Redesigning an antibody against a Toprim domain-containing protein

The starting design is an antibody Fv that sits against helices and loops of a Toprim domain-containing protein from Bacillales. All structures and binding effects described here are computed, and none is measured in a laboratory.

Target sequence: MTVEKCIIVEGRSDMLKLAPIISEDVQIVCTNGTISEDALLELIEPYEECKLYTFFDADKSGERLRNLTKRIYSEAVHLLIPRTYIEVANVPSKVLAQRLREARFSVHKRYLV

Starting design: VH: QVQLQESGPGLVKPSETLSLTCTVSGFPVTSKSNHWVRQAPGKGLEWLGVINTYGDTTYNTPFTSRLTISVDTSKNQFSLKLSSVTAADTAVYYCARRVMNALGHWGQGTLVTVSS VL: EIVLTQSPDFQSVTPKEKVTITCRASQSIESSLHWYQQKPDQSPKLLIKHRSRLASGIPSRFSGSGSGTDFTLTINSLEAEDAATYYCQQSFSKRWTFGQGTKLEIK

Numbering runs sequentially along each chain and follows no antibody scheme. In CDR-H3, heavy-chain M100 lies against target L41, I44, E45 and E48. Heavy-chain N101 hydrogen-bonds to the target backbone at R71, I72 and S74, and heavy-chain R98 forms a salt bridge with target E75. Light-chain K49 and R53 pair with target glutamates, while light-chain H50 meets target E37, L41 and I72.

Round 1. Is the heavy-chain Y54->F variant expected to keep, gain or lose binding? Result: likely to keep it. This CDR-H2 tyrosine only grazes target V77, and phenylalanine makes no lasting contact, so the hydroxyl appears to contribute little. The starting design remains the best design so far.

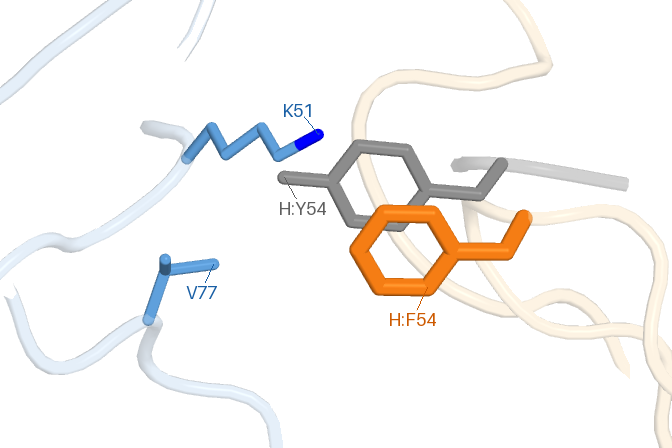
Heavy-chain Y54->F, with the old side chain in gray, the new one in orange, and target K51 and V77 in blue. In every panel, a dashed line is a polar contact in that particular model; the text goes by what most predictions agree on, which may be fewer bonds.

Round 2. How does heavy-chain V99->Y alter recognition of the target? Result: predicted recognition improves. Valine in this CDR-H3 position touches only target E48, whereas tyrosine also lies against E45 and hydrogen-bonds to it. Its longer reach and polar tip probably suit this acidic surface, even though heavy-chain K32 and H105 lose polar links to target E49. The replacement is carried forward.

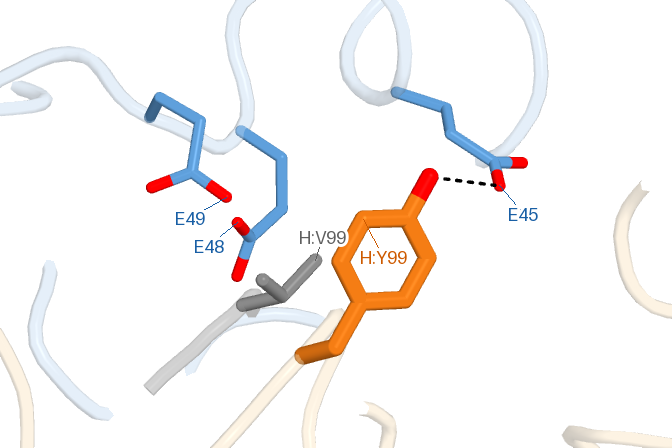
Heavy-chain V99->Y with target E45, E48 and E49.

Round 3. Is the light-chain S32->D variant a stronger binder than the best design so far? Result: no, it is predicted to be weaker. The CDR-L1 serine just brushes target R71. Aspartate forms a salt bridge with that arginine but also sits close to target E37, and repulsion between the two acids may outweigh the new pairing. Serine stays.

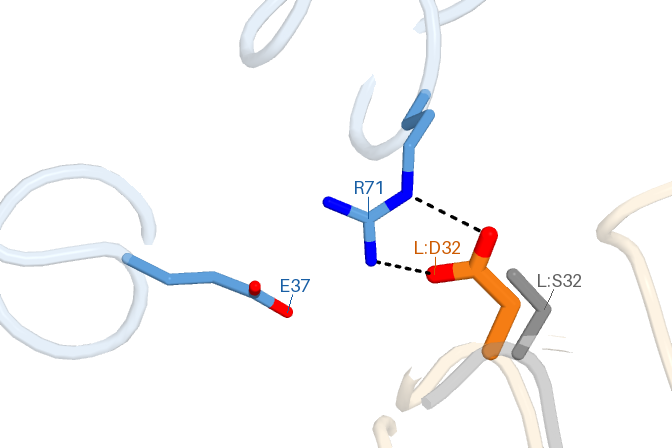
Light-chain S32->D with target E37 and R71.

Round 4. What is the likely effect of heavy-chain R98->Q together with light-chain E30->Y? Result: likely a gain in binding. In CDR-H3, glutamine trades arginine's salt bridge with target E75 for hydrogen bonds to S74 and E75. In CDR-L1, tyrosine rests against target R71, where glutamate had a salt bridge. Aromatic rings often pair well with arginine, but this round cannot divide the credit between the replacements. Both are carried forward.

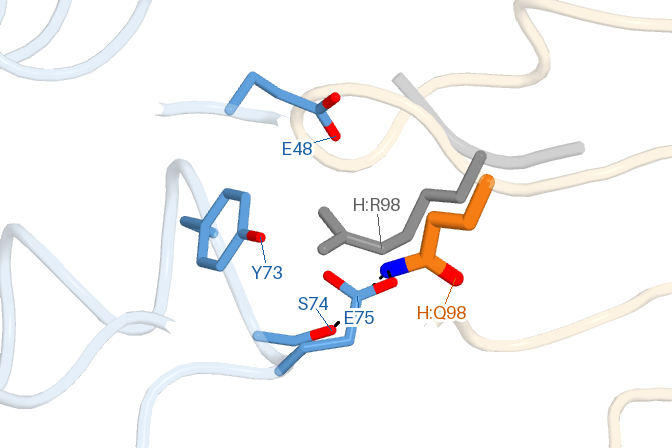
Heavy-chain R98->Q with target E48, Y73, S74 and E75.

Round 5. Should heavy-chain K32->M with heavy-chain R97->H be considered a downgrade from the best design so far? Result: yes, a predicted downgrade. The CDR-H1 lysine engages both the backbone and the charge of target E48, whereas methionine only leans on Y73 and E75. At the base of CDR-H3, histidine gives up arginine's salt bridge with target E49. Removing two positive charges beside these acids plausibly explains the loss, though their shares are unknown. Neither replacement is kept.

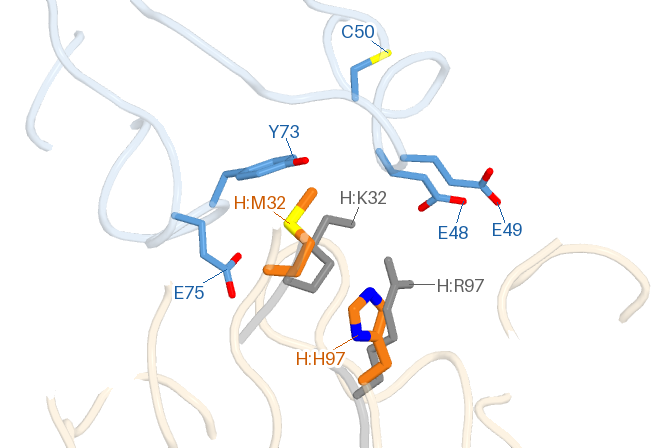
Heavy-chain K32->M and R97->H with target E48, E49, C50, Y73 and E75.

Round 6. Should we expect heavy-chain Q98->L with light-chain S91->E to keep, gain or lose binding? Result: likely to lose a great deal. Leucine still touches target E75 but cannot make glutamine's hydrogen bonds. In CDR-L3, serine has no stable target contact, and glutamate only skims target R71, which loses its contact with light-chain Y30. A branched side chain at the first site or a poorly paired charge at the second could be responsible. Both are dropped.

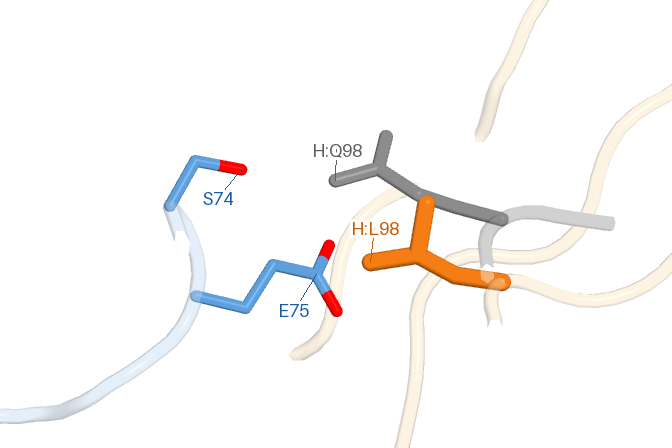
Heavy-chain Q98->L with target S74 and E75.

Round 7. How does light-chain S32->L change the way the antibody recognises the target? Result: modelled recognition worsens sharply. Leucine makes fuller contact than serine, reaching target R71 and I72, but heavy-chain M100 loses target I44 and heavy-chain K32 loses its salt bridge with target E48. Since aspartate also fares worse here, this position may need a small residue for the antibody to seat well. Serine is retained.

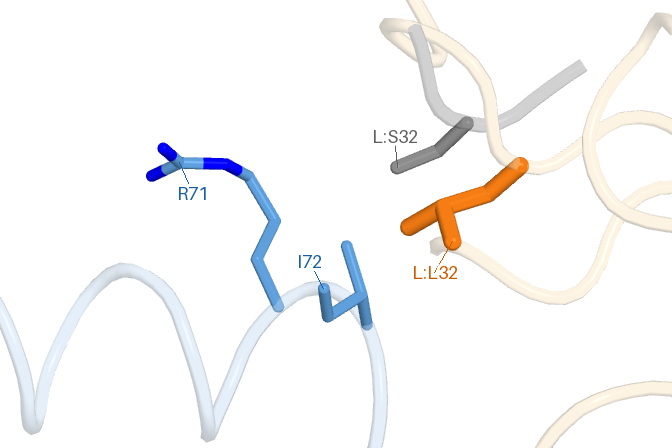
Light-chain S32->L with target R71 and I72.

Round 8. Does heavy-chain G104->K make a stronger binder than the best design so far? Result: yes, it is predicted to be stronger. This CDR-H3 glycine makes no lasting target contact, while lysine reaches target E48 and forms a salt bridge. Heavy-chain K32 and R97 lose their own bridges, to target E48 and E49, and K32 gains a hydrogen bond to the target C50 backbone. The benefit may therefore come from a better overall arrangement around the acidic patch. The lysine is carried forward.

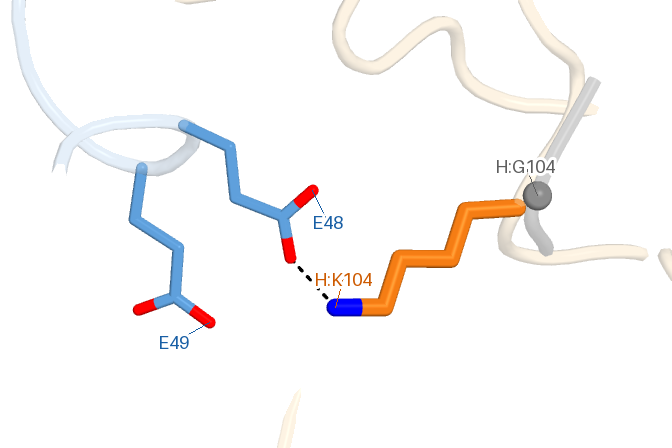
Heavy-chain G104->K with target E48 and E49.

Round 9. What is the likely effect of heavy-chain N101->D combined with heavy-chain K104->G? Result: likely a loss in binding. Aspartate keeps the hydrogen bonds to target S74 but loses those to the K70 and R71 backbone, presumably because it lacks asparagine's donor group. Glycine removes the salt bridge with target E48. That reversal undoes the previous gain, so the cost of aspartate alone is uncertain. Neither is adopted.

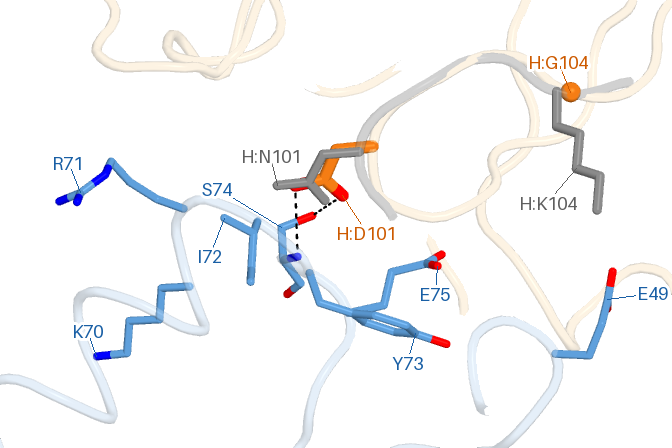
Heavy-chain N101->D and K104->G with target E49 and K70 through E75.

Round 10. Is light-chain K94->D a downgrade from the best design so far? Result: no, it is predicted to be essentially a lateral move. Neither residue at this CDR-L3 position holds a contact with the target, which probably explains why reversing the charge matters so little. Lysine stays.

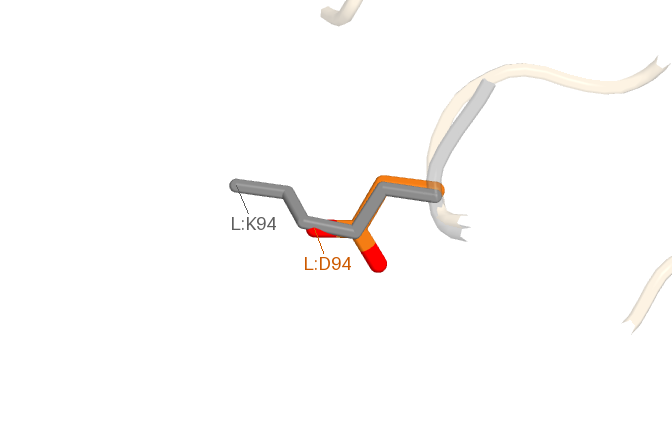
Light-chain K94->D, with no target residue near enough to be drawn.

Round 11. Is the light-chain H50->I variant expected to keep, gain or lose binding? Result: likely to lose it in part. Both side chains at this CDR-L2 position rest against target L41 and I72, so the local contacts do not explain the drop. The effect may be indirect, as heavy-chain Q98 loses its hydrogen bond to target E75 and light-chain F92 loses touch with target R71. Histidine is retained.

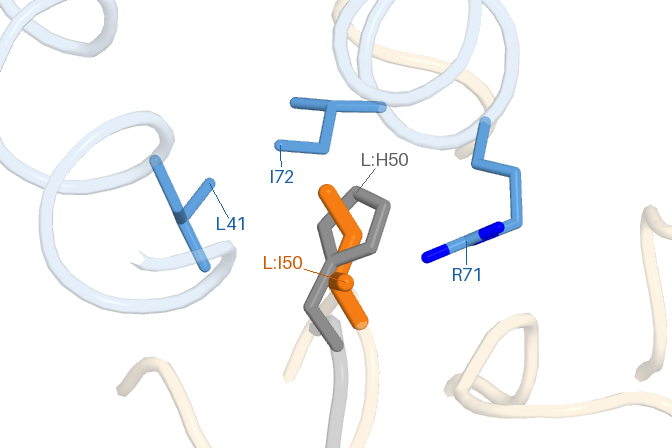
Light-chain H50->I with target L41, R71 and I72.

Round 12. How does light-chain F92->Y alter recognition? Result: predicted recognition is about the same. Either ring in this CDR-L3 position lies against target R71, and the added hydroxyl finds no hydrogen-bond partner on the target. Phenylalanine stays.

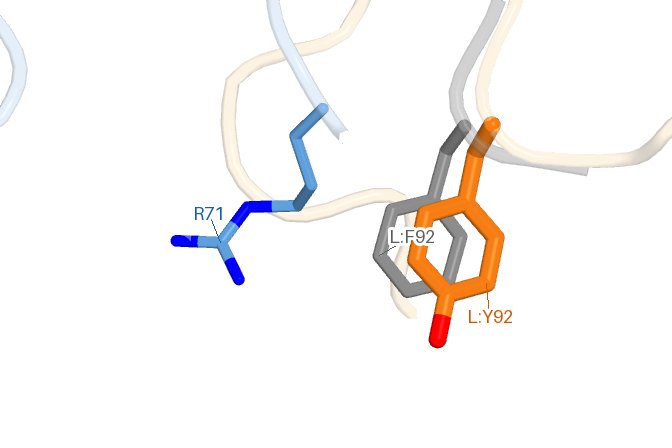
Light-chain F92->Y with target R71.

Round 13. Is the heavy-chain Q98->K variant a stronger binder than the best design so far? Result: no, it is predicted to be much weaker. Lysine keeps a hydrogen bond to target S74 and exchanges the one to E75 for a salt bridge, while heavy-chain P28 loses target V3. These contacts hardly explain so large a drop. One possibility is that stripping water from the charged group costs more than the bridge returns. Glutamine stays.

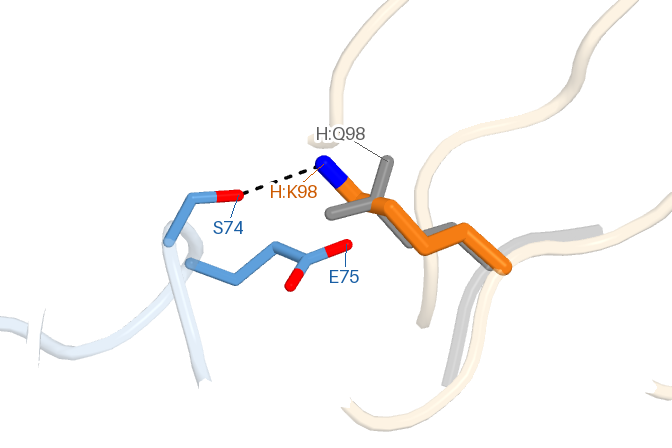
Heavy-chain Q98->K with target S74 and E75.

Round 14. What is the likely effect of heavy-chain M100->Y? Result: likely a large loss in binding. Methionine nestles among target I44, E45, E48 and Y73. Tyrosine adds hydrogen bonds to the I44 and E48 backbone but loses E45, and heavy-chain S33 and T53 no longer press against target E75. The rigid ring may shift the antibody at a site where flexible methionine fits. The replacement is dropped.

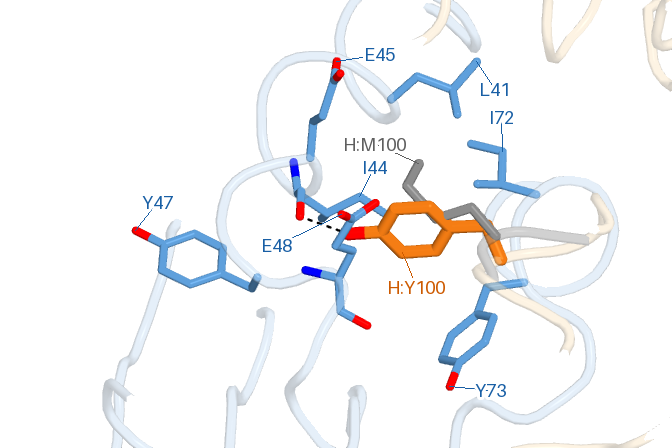
Heavy-chain M100->Y with nearby target residues, including I44, E45, E48 and Y73.

Round 15. Should heavy-chain Q98->M count as a downgrade from the best design so far? Result: no, the prediction is essentially a lateral move. Methionine keeps the contact with target E75 without either of glutamine's hydrogen bonds, suggesting that those bonds are dispensable. What the two share is a neutral, flexible side chain of similar length. Glutamine is retained.

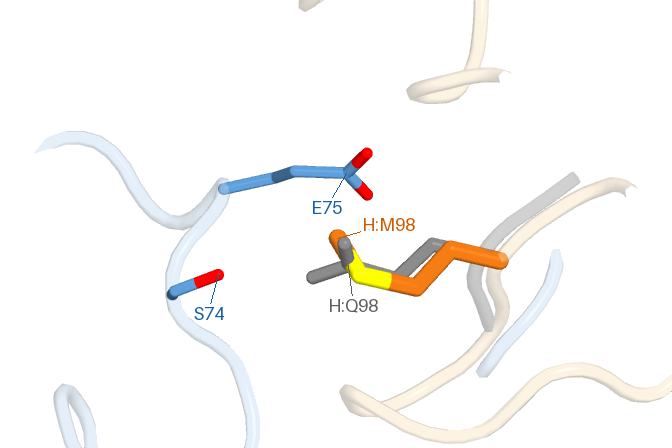
Heavy-chain Q98->M with target S74 and E75.

The best design overall comes from round 8 and is predicted to bind far better than the start. It carries heavy-chain R98->Q, V99->Y and G104->K, plus light-chain E30->Y.

Final design: VH: QVQLQESGPGLVKPSETLSLTCTVSGFPVTSKSNHWVRQAPGKGLEWLGVINTYGDTTYNTPFTSRLTISVDTSKNQFSLKLSSVTAADTAVYYCARQYMNALKHWGQGTLVTVSS VL: EIVLTQSPDFQSVTPKEKVTITCRASQSIYSSLHWYQQKPDQSPKLLIKHRSRLASGIPSRFSGSGSGTDFTLTINSLEAEDAATYYCQQSFSKRWTFGQGTKLEIK

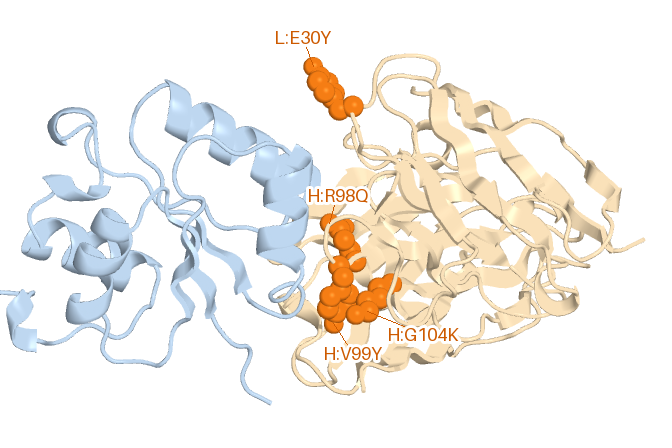
The final complex, with the target in pale blue, the antibody in pale orange and the side chains that differ from the start as orange spheres.

The predictions favor an interface centred on CDR-H3. Facing the target's acidic E45, E48 and E49, they prefer tyrosine at heavy-chain 99, flexible methionine at 100 and lysine at 104. They also support keeping heavy-chain K32, R97 and the backbone-binding N101, although these are tested only in paired replacements. Beside target S74 and E75, heavy-chain 98 does best with neutral glutamine or methionine.

On the light chain, the predictions favor small serine at 32 and histidine at 50. Aromatic rings at 30 and 92 sit against target R71, though the benefit of Y30 is never isolated. The replacements to avoid are lysine at heavy-chain 98, tyrosine at heavy-chain 100, and bulk or negative charge at light-chain 32. Each adds an attractive-looking contact, yet each lowers predicted binding.